# Fitting a nanobody to the helices of a DUF4911 protein

How can a binder cover a greasy patch that has charged groups at its edges? Burying nonpolar side chains is favorable, but a charge stripped of water needs a new partner. This problem arises on the target here, a DUF4911 domain-containing protein from Rhodospirillales, where the site spans helices and an adjoining loop. Every structure and binding effect described here is computed, not measured.

Target sequence: MELVYVYPAERGRGVEAEIVGILRDRFGTVVQTGREERDAERGDRMDVLVTLEVSNDKVEAALTALRAHPLVIDAAARSFGERV

Starting nanobody: EVQLLESGGGEVQPGGSLRLSCAASGFTFSFSFMSWYRQAPGKQREWVSTITTGGYNNYAESVKGRFTISRDNAKNTLYLQMSSLRAEDTAVYYCAAIDVGLGDDPSVSRDNPPYWGQGTLVTVKP

Modelled complex:
Amino acid sequence: MELVYVYPAERGRGVEAEIVGILRDRFGTVVQTGREERDAERGDRMDVLVTLEVSNDKVEAALTALRAHPLVIDAAARSFGERV
Amino acid sequence: EVQLLESGGGEVQPGGSLRLSCAASGFTFSFSFMSWYRQAPGKQREWVSTITTGGYNNYAESVKGRFTISRDNAKNTLYLQMSSLRAEDTAVYYCAAIDVGLGDDPSVSRDNPPYWGQGTLVTVKP
Repeated sequence: MELVYVYPAERGRGVEAEIVGILRDRFGTVVQTGREERDAERGDRMDVLVTLEVSNDKVEAALTALRAHPLVIDAAARSFGERV
Repeated sequence: EVQLLESGGGEVQPGGSLRLSCAASGFTFSFSFMSWYRQAPGKQREWVSTITTGGYNNYAESVKGRFTISRDNAKNTLYLQMSSLRAEDTAVYYCAAIDVGLGDDPSVSRDNPPYWGQGTLVTVKP
């Protein structure tokens, strides 16, 4: 299962290292699969969108931890290659 | 068995300062995210600040630049240093433990922390 979260770029890349560390300590294998800098919707800051891969049975717990993190603006789960 | 006990509240003049403490027990404090919330009379409880296991933090916009959250993992204690206090800061302040590593509990979030203290009253005189 793919997870995405967003944090403010100005807070530094150490946020990514901390988040990966927390998730690995709790859930085991977590892989960061993507990273993208982008302008915030209001255009007043730069944000970083980070993509992670976690086990399907850990998705809810991982989202809970991401949403508890005070620098995470948004977090969501996405299905890989969904079929009808 | 989880206990959170706030202290340091009291009366203060506008522009004054207070330091709140929250003593924690019954869980592994160093593995938790810790938060402060507050509730003014007649209002909903609102988030003030959260600090992670690694010391990353954020604040509600209304308190940025005036309040500082910190933790001492060796003493199992969470702090809130409040300065430049205003009348609108008058509230009961609550310590909360969120994300204590419970994993599978879907109710755990910043909006619904599983553990709360009893609160400490801060009154900023008009």

Numbering runs sequentially along each chain, without an antibody scheme. Mutations are always in the nanobody, and each mutant is compared with the parent sequence, the best design so far.

## The helical face

Is V100L predicted to make the nanobody a weaker binder?

Prediction: No, a stronger one, and the mutant becomes the parent sequence. In CDR3, valine has no steady contact, whereas leucine reaches target I22 and makes a backbone hydrogen bond to target R26. Binder F31 also settles against target I22 and D25, so the longer side chain may help seat neighboring loops.

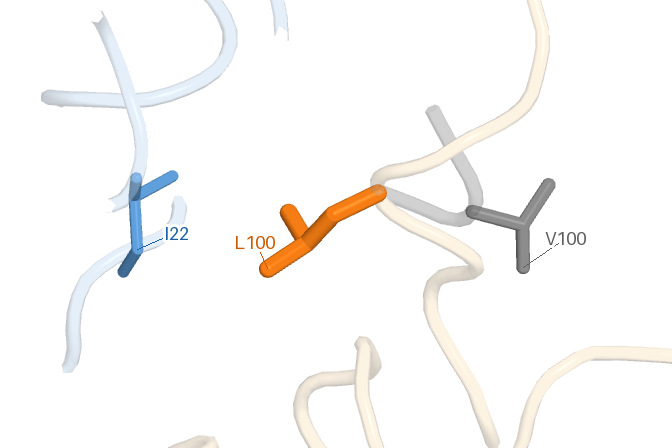
V100L beside target I22, with the old side chain gray, the new one orange and target residues blue. Each close-up shows one of several predicted models, with close polar atoms joined by dashes; some don't hold up in repeat predictions, and the text doesn't count them.

Do F33Y, T52S and D104G leave predicted binding better or worse?

Prediction: Better, and all three carry forward. In CDR1, Y33 keeps the ring's contacts with target I22, A68 and H69 and adds a hydrogen bond to the backbone of A65. In CDR2, S52 preserves the hydrogen bond to target E18, while G104 in CDR3 largely releases target A61. No single mutation can take the credit.

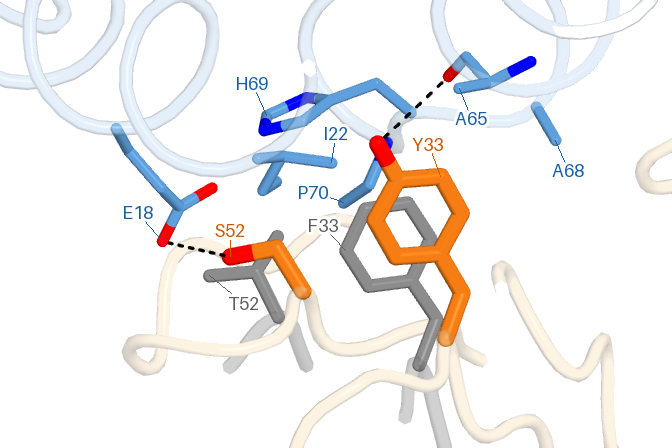
F33Y and T52S with target E18, I22, A65, A68, H69 and P70.

Should we expect the target to be bound less tightly after Y33H, N58I and V108H?

Prediction: Yes, far less tightly, so the parent sequence stays. The mutant cannot be placed reliably on the target. Isoleucine lacks the amide of binder N58, which hydrogen-bonds to the backbone of target P70, and the histidines bring polarity near target I22 and T64. Any of these could contribute.

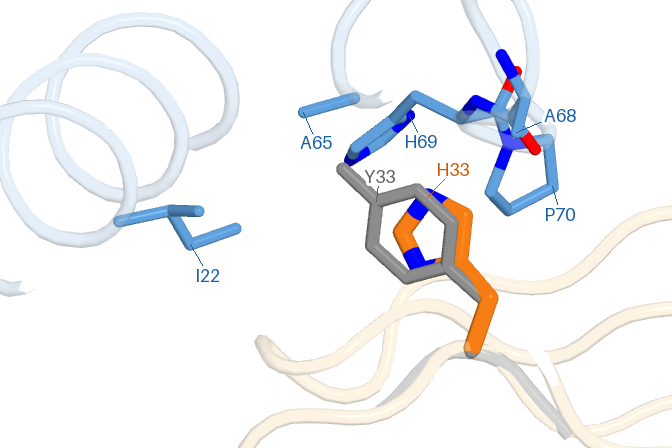
Y33H laid onto the parent's pose, with target I22, A65, A68, H69 and P70.

Does G103V weaken modelled binding?

Prediction: No, it strengthens it, and V103 is kept. Glycine at this CDR3 position only grazes target A61. Valine rests against target R26, T64 and A65, and its backbone hydrogen-bonds to R26. It probably fills empty space and may also stiffen the loop.

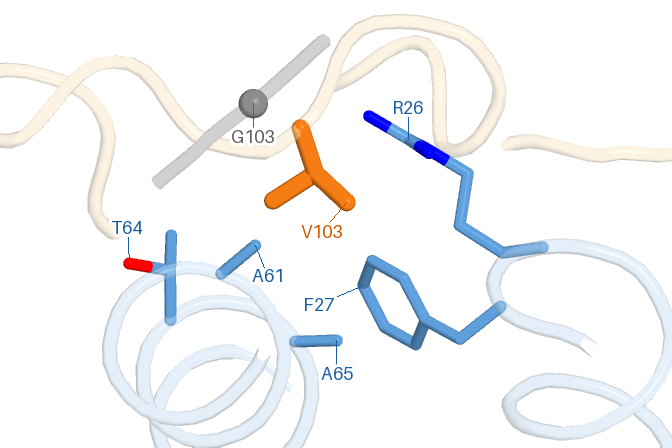
G103V among target R26, F27, A61, T64 and A65.

Is binding expected to be better or worse with G55N, L100Q and L102W?

Prediction: Far worse, and the mutant is dropped. No trustworthy pose emerges. Glutamine puts a polar amide where leucine meets target I22, a plausible cost. Binder G55 and L102 only skim target E18 and R26, respectively, but larger replacements might distort their loops.

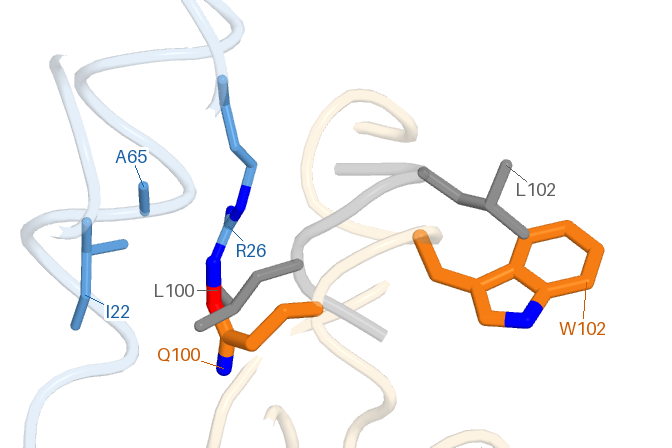
L100Q and L102W with target I22, R26 and A65.

Will the modelled grip loosen after F31Y, Y33F and L100V?

Prediction: Yes, and none is retained. In CDR1, Y31 trades packing against target I22, D25 and R26 for a hydrogen bond to D25, while F33 gives up the bond to target A65. V100 still reaches target I22 here. Reduced nonpolar coverage may be responsible.

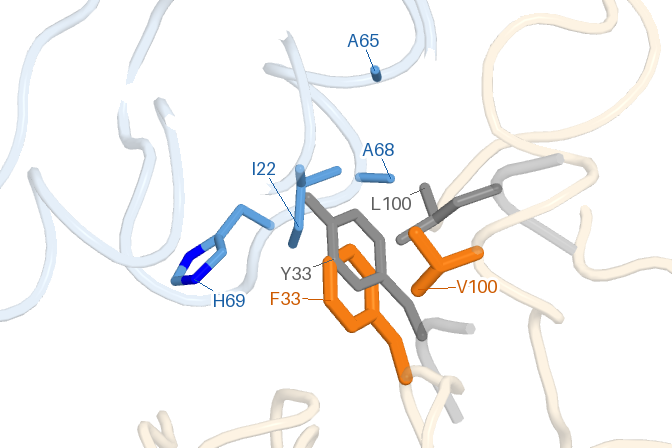
Y33F and L100V with target I22, A65, A68 and H69.

## Around target E18

Does S52D make this a weaker predicted binder?

Prediction: Yes, much weaker, so serine stays. Binder S52 hydrogen-bonds to target E18 and lies against H69 and P70. The mutant's pose is uncertain, but repulsion is a likely cause: serine and threonine can both donate a hydrogen bond to glutamate, whereas aspartate confronts it with another negative charge.

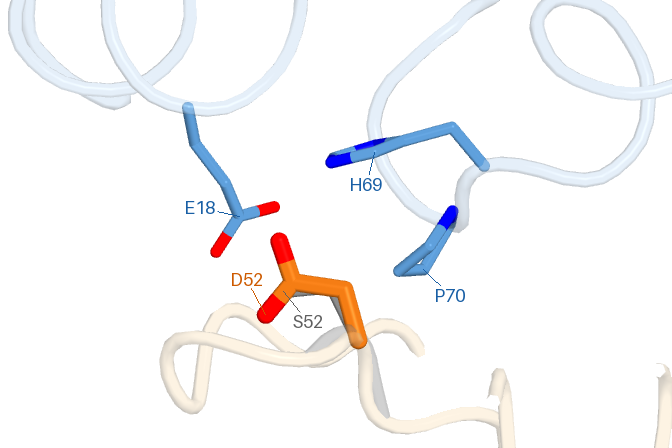
S52D laid onto the parent's pose, with target E18, H69 and P70.

Do T53V, G55A and L100V improve or worsen computed binding?

Prediction: They worsen it greatly and are discarded. In CDR2, V53 keeps its contact with target I22 and adds E18, while A55 remains peripheral. V100 keeps leucine's partners. These contacts do not explain the loss.

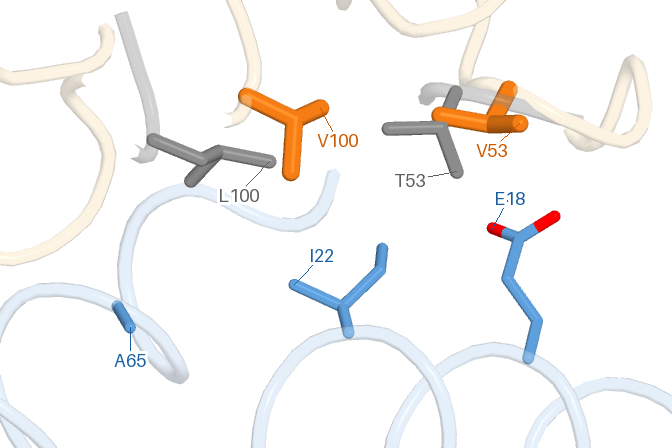
T53V and L100V with target E18, I22 and A65.

## CDR3 and its neighbors

Is the target predicted to be held less tightly after Y33F, L100V and G101T?

Prediction: Yes, far less tightly, and the parent sequence stands. T101 keeps glycine's backbone hydrogen bond to target R26, but V100 loses its own, and F33 cannot bond to target A65. Binder F31 also lifts away from target I22, D25 and R26, suggesting a disturbance that spreads between loops.

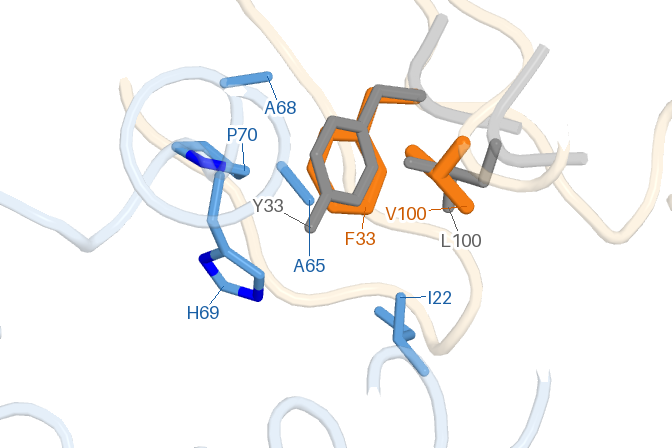
Y33F and L100V with target I22, A65, A68, H69 and P70.

Do N57T, G101T and L102P give a weaker modelled binder?

Prediction: Yes, a much weaker one, which is set aside. In CDR2, T57 retains the backbone hydrogen bond to target R11. P102 gains packing against target R26, but T101 loses its bond to that arginine. Replacing flexible glycine and adding rigid proline may deny CDR3 the shape it needs.

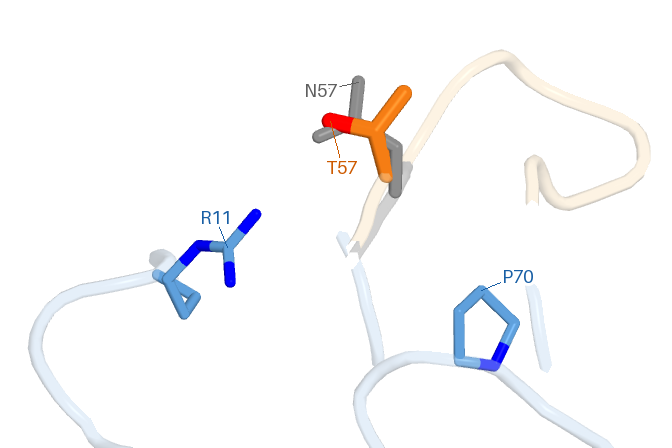
N57T with target R11 and P70.

Does predicted binding come out better or worse with Y33F, I98L and V108I?

Prediction: Better, and all three join the parent sequence. F33 still covers target I22, A68 and H69, without the bond to A65. In CDR3, residue 98 only brushes target A68 before and after, and I108 has less contact with target T64 than valine does. The contacts leave the gain unexplained, though the tyrosine hydroxyl appears dispensable.

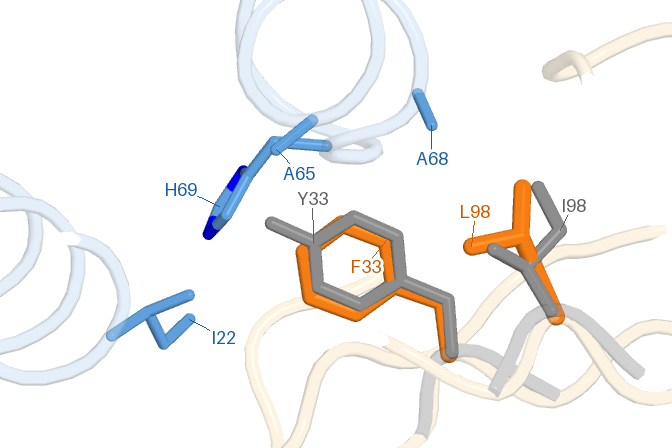
Y33F and I98L with target I22, A65, A68 and H69.

## The flanks of the interface

Will the computed hold on the target slacken after Y56S?

Prediction: Yes, so tyrosine remains. This CDR2 residue spreads over target G14, V15, E18 and L71 and hydrogen-bonds to the backbones of G14 and V15. Serine keeps the contact with target L71 and bonds to E18, which apparently cannot replace the ring's broad coverage.

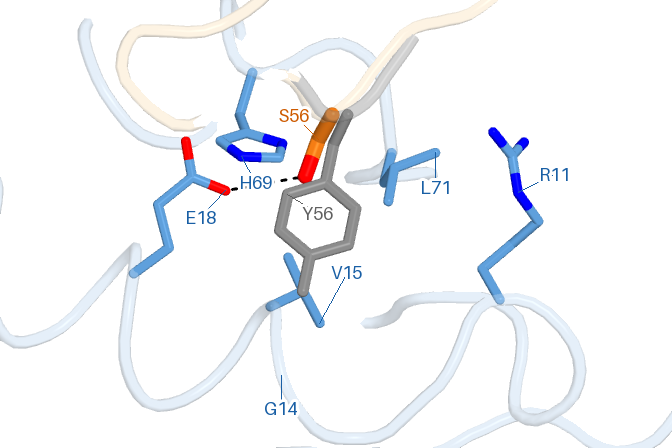
Y56S with target R11, G14, V15, E18, H69 and L71.

Are G54L, G104S and I108N expected to weaken the binder?

Prediction: Yes, and they are left behind. In CDR2, L54 adds packing against target E18, while S104 and N108 stay marginal. However, binder L100, G101 and V103 all lose their backbone hydrogen bonds to target R26, which may outweigh that gain.

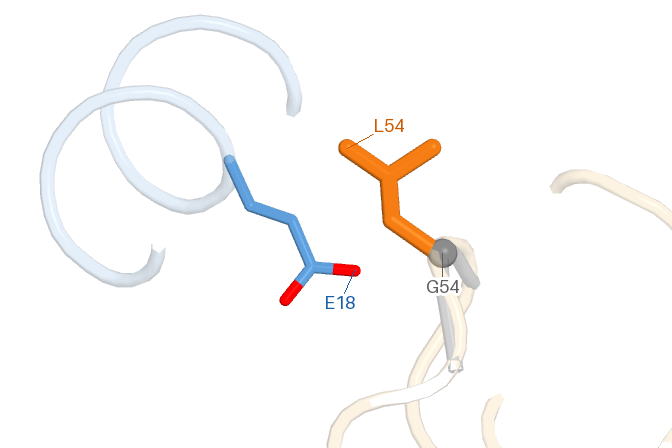
G54L beside target E18.

Does G104A leave modelled binding better or worse?

Prediction: Neither; binding looks about equal, and the parent sequence keeps glycine. Both residues scarcely meet the target. Neighboring binder V103 exchanges its contacts with target R26 for packing against A61, with no evident net cost.

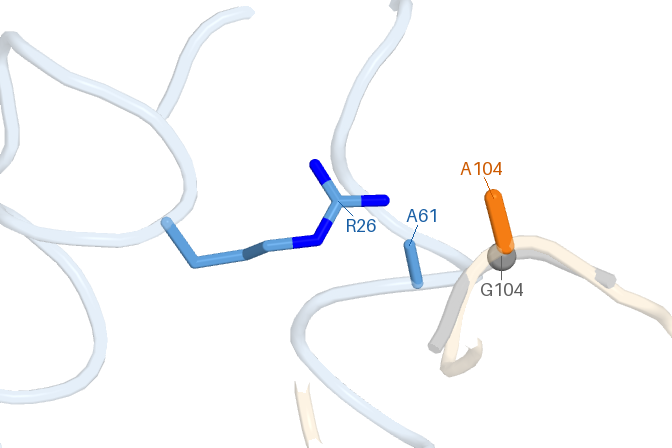
G104A with target R26 and A61.

Should we expect looser binding after N58W?

Prediction: Yes, far looser, so asparagine is retained. Binder N58 sits against target P70 and hydrogen-bonds to its backbone. The mutant has no dependable pose, but tryptophan is probably too bulky to reproduce that close polar fit.

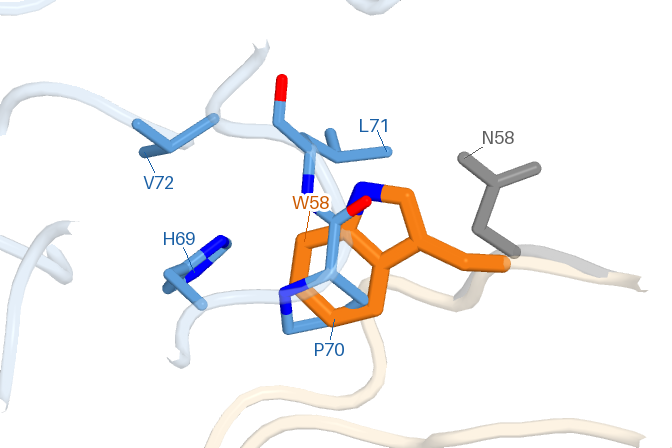
N58W laid onto the parent's pose, with target H69, P70, L71 and V72.

Do I51F, G101S and L102I make for a weaker predicted binder?

Prediction: Yes, a far weaker one, and none is adopted. In CDR2, F51 loses a faint contact with target P70, while S101 and I102 meet target R26 much as before. Elsewhere, binder F31, T53 and Y56 lose interactions with target R26, I22 and G14, respectively, although other contacts form. The damage may be indirect, through loop shape.

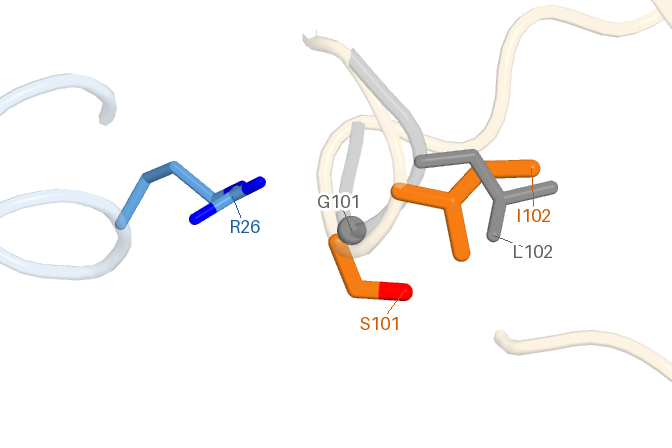
G101S and L102I beside target R26.

## The whole interface

The best design of the series carries T52S, I98L, V100L, G103V, D104G and V108I, with position 33 back at phenylalanine. It is predicted to bind far better than the starting nanobody, and its interface is modelled with confidence.

Final sequence: EVQLLESGGGEVQPGGSLRLSCAASGFTFSFSFMSWYRQAPGKQREWVSTISTGGYNNYAESVKGRFTISRDNAKNTLYLQMSSLRAEDTAVYYCAALDLGLVGDPSISRDNPPYWGQGTLVTVKP

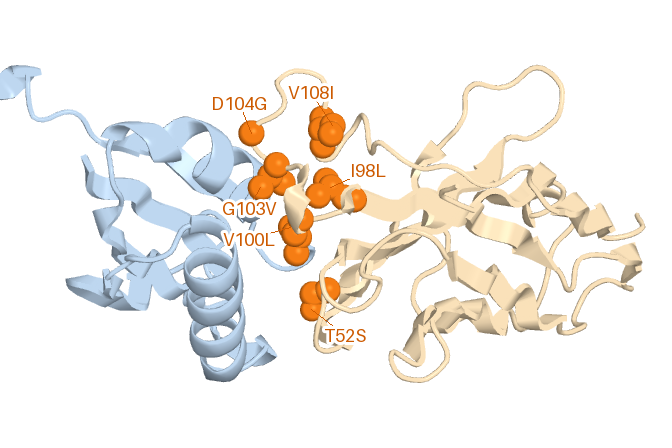
The final complex, with the target pale blue, the binder pale orange and side chains that differ from the start as orange spheres.

The predictions favor nonpolar cover for the helical face. Binder F31, an aromatic ring at 33 (phenylalanine or tyrosine) and L100 gather around target I22, V103 meets target T64 and A65, and Y56 covers target G14 and V15. Single mutations support L100, V103 and Y56 most directly.

At the polar edges, they favor neutral hydrogen-bonding partners: a small hydroxyl side chain at binder 52 for target E18, asparagine at binder 58 for the backbone of target P70, and the CDR3 backbone for target R26. They argue against an acid at binder 52, a bulky residue at 58 and smaller side chains at 56 or 100. Binder glycines 55 and 101 also look best left alone, although that evidence comes only from combined mutations.